# Substitutions in a minibinder against NsrR

The target was the HTH-type transcriptional regulator NsrR from Exiguobacterium.

Target sequence: MRITQYTDHTIRLLLYLGSNQEDFKKIEDIADHYIISSNHLRKVMRHLSSLRYTETRRGPLGGIRLRRRPHEINIGRLFREIEPLHLIEQIDSPLFPFSNINERWKSMFDQALDAFLKELDKYTLADLIDNPDELFTHLSLK

Starting binder sequence: SNAERRERILSIFRQLNAPERVVLLNHLFDILEENPGNDELLDLIEELMRELREEFGEEPEMAAIIDDFEEDYREHDRARRRRHQ

Predicted starting complex, target first:
């Protein structure tokens, strides 16, 4: 199963921050490390901070760091909180003449997603930090 | 229509909690970045940022996030002003 680019960037950001929880990290350094747009990571940063996973500090010694300990960050809960697709669909959805087909497809997809998220409920960020290579292999990230 | 879409976005935004509002604003900035001449969208973003600050601006972390959004807004607004000269 593949995950969205947004979710991938979120996990990578949290893994980076988990390697040294006390120091504030610069977004630019994280973006350079993963070869990702600073603009995209800034948007991830805003979202994570609004969810109180991270905190920010301004100034030359500032940046972003974890606000919670890695063992307190449940992966299944994190995925549920960072998956905003229903909001985007409400704004951008076209009117479909075959909405019944869309409802059936969404129901099947939602059931599979629920099973996937329930499996992730077994893990924390701490588990990912301990086995980072194994996670990236399973997520098949670009 | 643009008016119907604007009202739909406003209605949705007002029902959202703080993290969901941040996601919506991020998405609107993405759209603006792909369509930089969309003055109506830029005005909508400004209005939504004001509402976010009014409701959540006393929380220090939310204030910092809103300040970051405002920095993005000012870049786009400055570009708009140059186009109208």
């Amino acid at each position: 199963m593949r995950i969205t680019q947004y979710t991938d960037h979120t996990i990578r950001l949290l893994l980076y921050l988990g390697s040294n929880q006390e120091d504030f990290k610069k977004i630019e350094d994280i973006a350079d490390h993963y070869i990702i747009s600073s603009n995209h990571l800034r948007k991830v940063m805003r979202h994570l901070s609004s969810l109180r996973y991270t905190e920010t500090r301004r100034g030359p010694l500032g940046g972003i760091r974890l606000r919670r300990r890695p063992h307190e960050i449940n992966i299944g809960r994190l995925f549920r909180e960072i998956e905003p697709l229903h909001l985007i669909e409400q704004i951008d959805s076209p009117l479909f003449p075959f909405s019944n087909i869309n409802e059936r497809w969404k129901s099947m997809f939602d059931q599979a997603l629920d099973a996937f998220l329930k499996e992730l409920d077994k893990y924390t960020l701490a588990d990912l930090i301990d086995n980072p290579d194994e996670l990236f292999t399973h997520l098949s990230l670009k | 229509s643009n008016a119907e879409r604007r009202e739909r976005i406003l209605s949705i935004f007002r029902q959202l909690n703080a993290p969901e509002r941040v996601v919506l604003l991020n998405h609107l900035f993405d759209i603006l970045e792909e369509n930089p001449g969309n003055d109506e969208l830029l005005d909508l973003i400004e209005e939504l940022m004001r509402e976010l600050r009014e409701e959540f601006g006393e929380e220090p972390e939310m204030a910092a996030i809103i300040d970051d959004f405002e920095e993005d807004y000012r870049e786009h607004d400055r570009a708009r002003r140059r186009r109208h000269q």

All structures and changes in binding were predicted computationally, and none was confirmed by measurement.

## I65W

Ile65, in binder helix 4, lay against target Arg46, Ser49 and Ser50. As a result of I65W, predicted affinity fell sharply. The mutant could not be placed reliably on the target, perhaps because the indole was too large for the space isoleucine had filled. The starting design remained the running best.

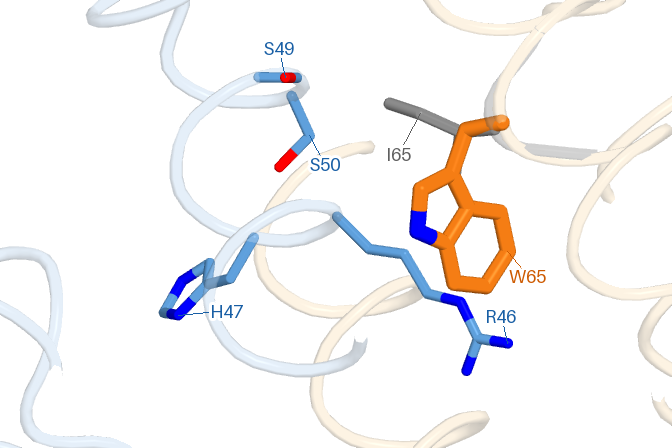
I65W laid onto the earlier pose near target Arg46, Ser49 and Ser50, with the old side chain gray, the new one orange and target residues blue. Each close-up shows one of several predicted models, with close polar atoms joined by dashes; only those that persist from model to model count as bonds in the text.

## R8Y/F69K

Binder Arg8, in helix 1, grazed target Ser93, while Phe69, in helix 4, rested on target Arg46. The R8Y/F69K mutant was predicted to bind far less avidly than the running best. No dependable complex emerged. A lysine beside the target's arginine may have been repelled, although the substitutions were not separated.

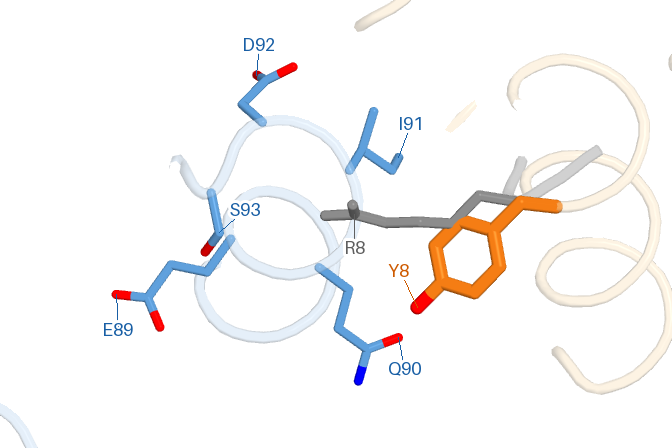
R8Y laid onto the earlier pose near target Gln90, Ile91 and Ser93.

## E61K/D68I

In binder helix 4, Glu61 hydrogen-bonded to target Ser49 and Thr56, and Asp68 formed salt bridges with target Arg42 and Arg46. Replacing these acids through E61K/D68I greatly weakened modelled binding. The binder's position became uncertain, plausibly because it had lost negative charge and gained a lysine opposite a basic surface.

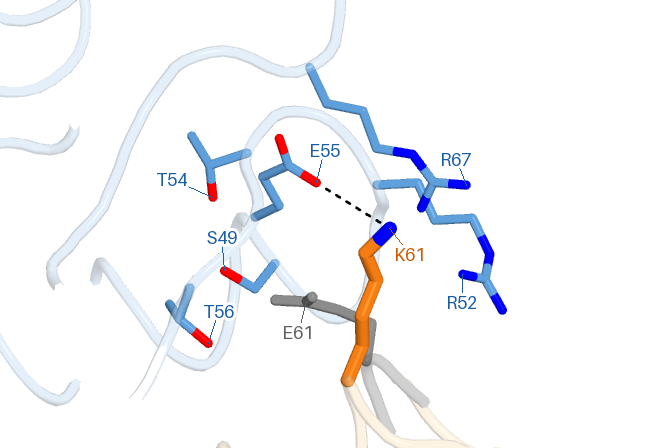
E61K near target Ser49, Arg52, Thr56 and Arg67.

## N26H/E59R

Asn26, in binder helix 2, hydrogen-bonded to target Arg46 and the backbone of Lys43. Glu59, in a binder loop, paired with target Arg52. According to the prediction, N26H/E59R made the binder much worse at holding the target. No trustworthy pose was found. Charge repulsion at position 59, disrupted hydrogen bonds at position 26, or both could have been responsible.

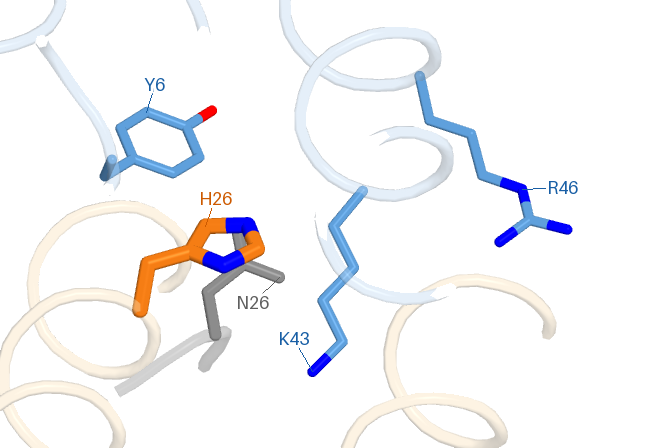
N26H near target Tyr6, Lys43 and Arg46.

## E59D/F69L

Binder Glu59 formed a salt bridge with target Arg52, and binder Phe69 leaned on target Arg46. Versus the running best, E59D/F69L was computed to bind about equally well, and it was not retained. Each new residue kept its predecessor's contact, suggesting that a shorter acid and a smaller hydrophobic side chain could do similar work.

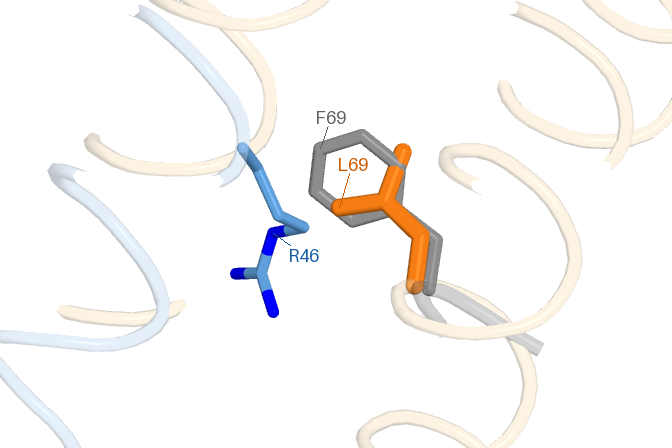
F69L beside target Arg46.

## V23F

Val23, in binder helix 2, sat against target His47, Pro84 and Leu87. V23F was favorable for predicted binding and became the running best. Phenylalanine kept those neighbors and also reached target Ile88, probably filling this largely hydrophobic patch more completely. Elsewhere, binder Val22 gained contact with target His47, and binder Asp72 formed a salt bridge with target Arg42.

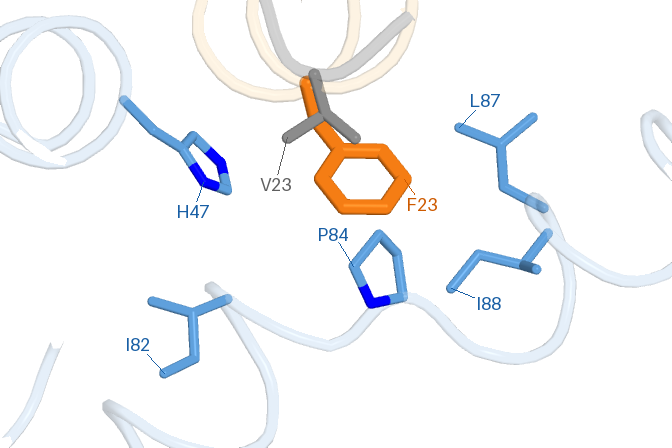
V23F among target His47, Pro84, Leu87 and Ile88.

## R5Y/E59D

Arg5, in binder helix 1, had no persistent target contact, whereas binder Glu59 paired with target Arg52. With R5Y/E59D, predicted affinity increased, and both substitutions joined V23F in the running best. Tyr5 only brushed target Ile91, Asp59 preserved the salt bridge, and binder Glu71 gained one with target Arg58. These modest changes did not clearly explain the gain.

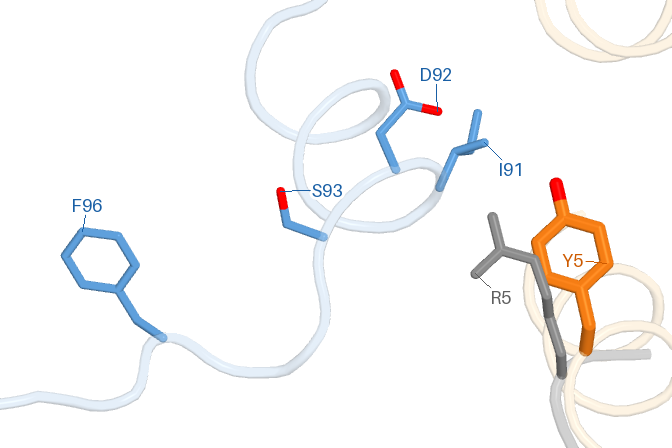
R5Y near target Ile91, Asp92, Ser93 and Phe96.

## D30N/E61Q

Asp30, in binder helix 2, formed a salt bridge with target Lys43. Binder Glu61 now hydrogen-bonded to target Ser49 and paired with target Arg67. The D30N/E61Q mutant was expected to bind about as well as the running best and was set aside. Asn30 hydrogen-bonded to target Lys43, and Gln61 to the backbone of target Thr56, which may have offset the lost charges.

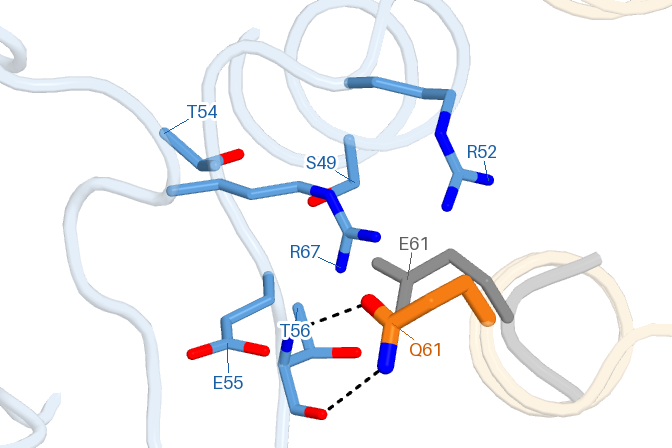
E61Q near target Ser49, Glu55, Thr56 and Arg67.

## R8Y/L16W

Binder Arg8 hydrogen-bonded to the backbone of target Gln90, and Leu16, in a binder loop, touched target Leu87. The aromatic pair R8Y/L16W left modelled binding essentially as it was and was not kept. Tyr8 retained the hydrogen bond and met target Pro94, while Trp16 spread across target Leu87, Gln90 and Ile91. Broader contact here brought no evident benefit.

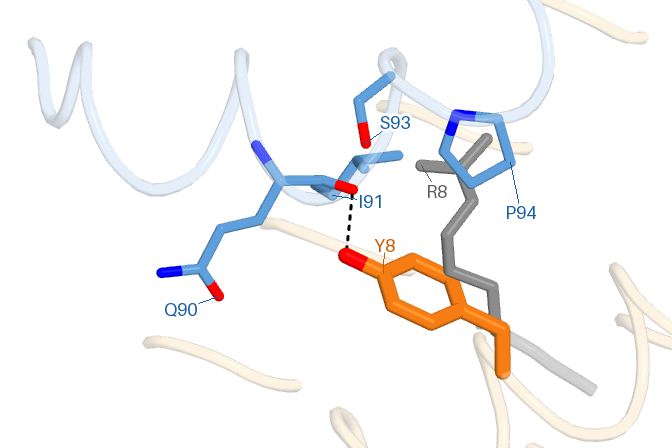
R8Y near target Gln90, Ile91 and Pro94.

## N26M/F69W

Binder Asn26 hydrogen-bonded to the target's Lys43 backbone and to Arg46, against which binder Phe69 also lay. In the prediction, N26M/F69W made the binder far worse at holding the target. Met26 touched target Tyr6 and Lys43 without those hydrogen bonds, and Trp69 stayed on target Arg46, which lost its contact with binder Val22. Missing polar bonds and added bulk may both have contributed.

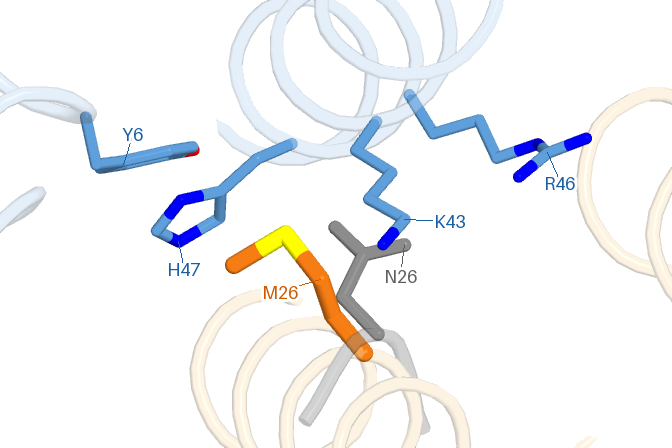
N26M near target Tyr6, Lys43 and Arg46.

## E33K/D72E

Glu33, in binder helix 2, hydrogen-bonded to target Asn39 and paired with target Lys43. Asp72, in binder helix 4, bridged target Arg42 and Arg46. Versus the running best, E33K/D72E was predicted to bind far worse. Lys33 scarcely reached target Asn39, while Glu72 paired with target Lys43 and Arg46. Charge reversal beside the target's lysine was a plausible cause, though it was not tested alone.

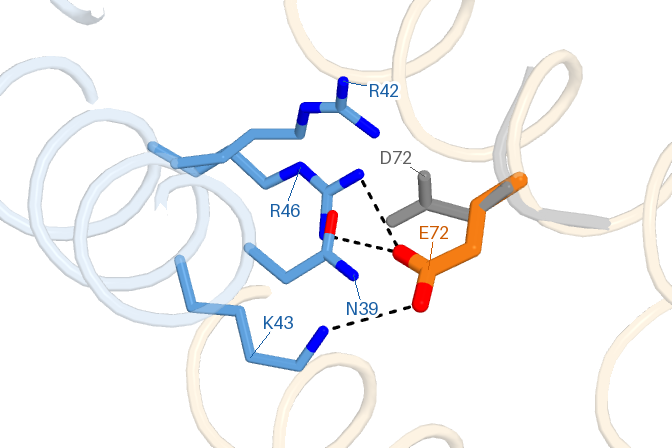
D72E near target Asn39, Arg42, Lys43 and Arg46.

## F69W/E71Y

In binder helix 4, Phe69 rested on target Arg46 and Glu71 paired with target Arg58. F69W/E71Y was strongly unfavorable for computed binding. Trp69 kept its neighbor, but Tyr71 found no lasting partner. Binder Ile65 lost contact with target Ser49 and Ser50, and binder Asp68 lost its bridge to target Arg42, suggesting that extra bulk or lost charge had unsettled the helix.

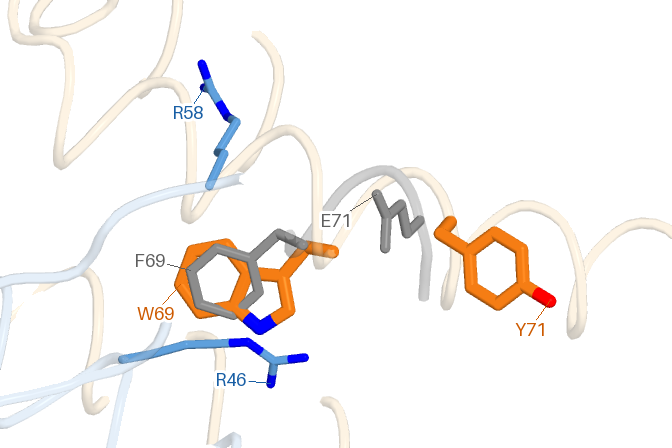
F69W/E71Y with target Arg46 and Arg58.

## A64I/D72E

Ala64, in binder helix 4, skimmed target Arg58, and binder Asp72 bridged target Arg42 and Arg46. As a result of A64I/D72E, predicted affinity rose, and both substitutions entered the running best. Ile64 settled against target Thr56, Glu72 paired with target Lys43 and Arg46, and binder Glu75 took up target Arg42. Either the packing or the rearranged salt bridges could have helped. The presence of D72E here also pointed toward E33K as the earlier liability.

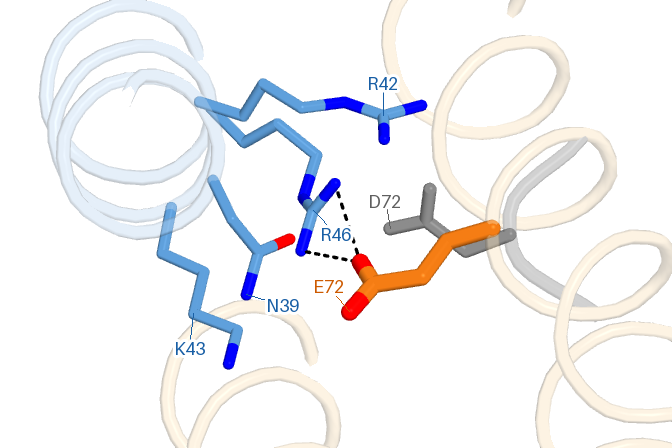
D72E beside target Arg42, Lys43 and Arg46.

## I9M/E72Q

Ile9, in binder helix 1, lightly touched target Ile91, and binder Glu72 bridged target Lys43 and Arg46. The I9M/E72Q mutant was expected to bind less avidly than the running best. Met9 made fuller contact with target Ile91, but Gln72 offered only a hydrogen bond to target Arg46. The lost charge probably outweighed any gain in packing.

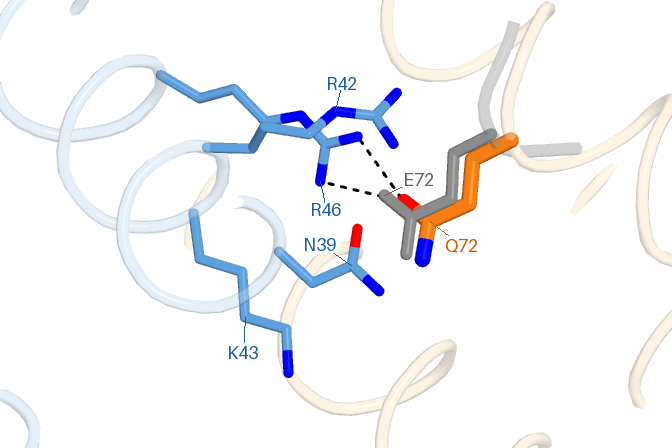
E72Q near target Arg42, Lys43 and Arg46.

## V22A/I64T

Val22, in binder helix 2, nestled among target Arg46, His47 and Ser50, while binder Ile64 lay on target Thr56. Shrinking both through V22A/I64T greatly weakened predicted binding. Ala22 kept only a faint contact with target Ser50, and Thr64 touched target Arg58 instead. Loss of nonpolar packing at either position could account for the decline.

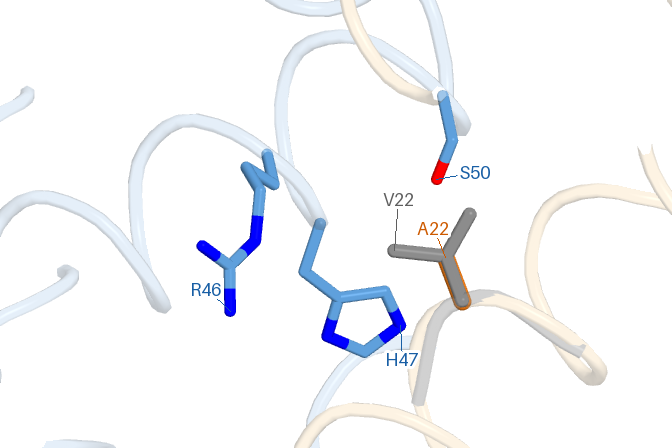
V22A near target Arg46, His47 and Ser50.

## F23M

Binder Phe23 contacted target His47, Pro84, Leu87 and Ile88. According to the prediction, F23M made the binder worse at holding the target. Methionine, like the original valine, missed target Ile88 while keeping the other neighbors. This supported the inference that the aromatic ring helped by spanning the whole patch.

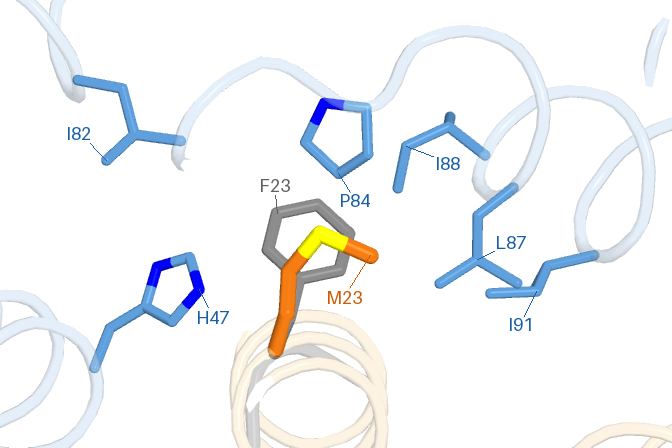
F23M among target His47, Pro84, Leu87 and Ile88.

## N26Y/E61Q

Binder Asn26 hydrogen-bonded to target Arg46 and the Lys43 backbone, and binder Glu61 now paired with target Arg52 and Arg67. Versus the running best, N26Y/E61Q was computed to bind far worse. The mutant had no reliable placement. Because E61Q had been tolerated alongside D30N, the bulky tyrosine was the likelier cause.

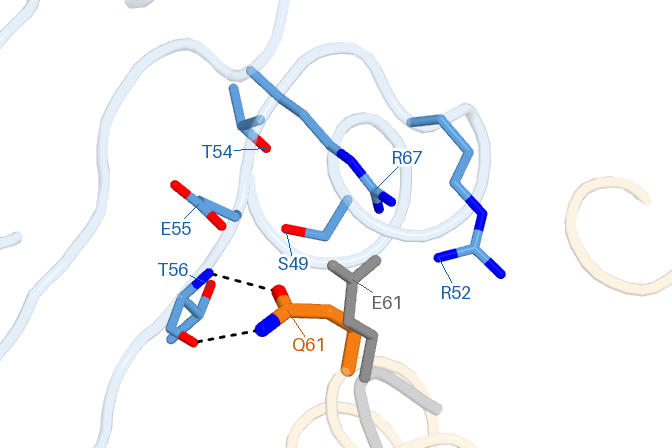
E61Q near target Arg52, Thr56 and Arg67.

## R5Y/V23F/E59D/A64I/D72E

The best design overall carried these substitutions and was predicted to bind far better than the starting binder.

Final binder sequence: SNAEYRERILSIFRQLNAPERVFLLNHLFDILEENPGNDELLDLIEELMRELREEFGEDPEMAIIIDDFEEEYREHDRARRRRHQ

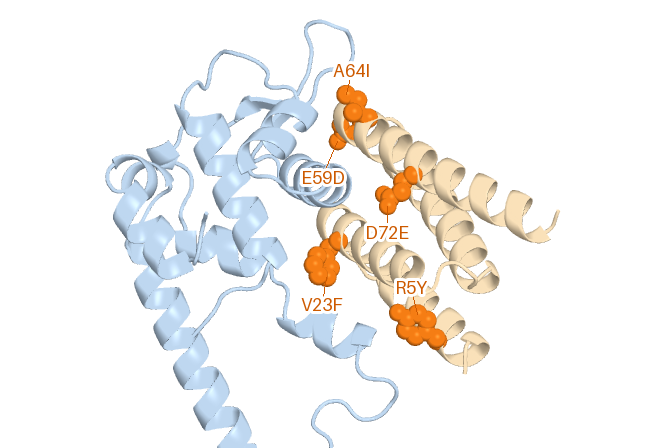
The final complex, with the target pale blue, the binder pale orange and the side chains that differ from the start as orange spheres.

## What the predictions favored

Binder helices 2 and 4 carried most of the interface. The clearest preference was for phenylalanine at position 23, spanning target His47, Pro84, Leu87 and Ile88. The predictions also favored medium-sized nonpolar side chains at binder Val22, Ile64 and Ile65, and accepted phenylalanine or leucine at position 69. Binder Asn26 appeared worth preserving for its hydrogen bonds, since every mutant replacing it fared far worse, although each carried another substitution.

The target's basic surface, formed by Arg42, Lys43, Arg46 and Arg52, was best matched by acids at binder positions 33, 59, 68 and 72. Amides were tolerated together at binder positions 30 and 61, while aromatic residues at 8 and 16 added nothing evident.

The predictions argued against tryptophan at binder position 65. On the less direct evidence of paired substitutions, they also disfavored tryptophan at 69, shrinking 22 and 64, and placing positive charge at 33, 59, 61 or 69.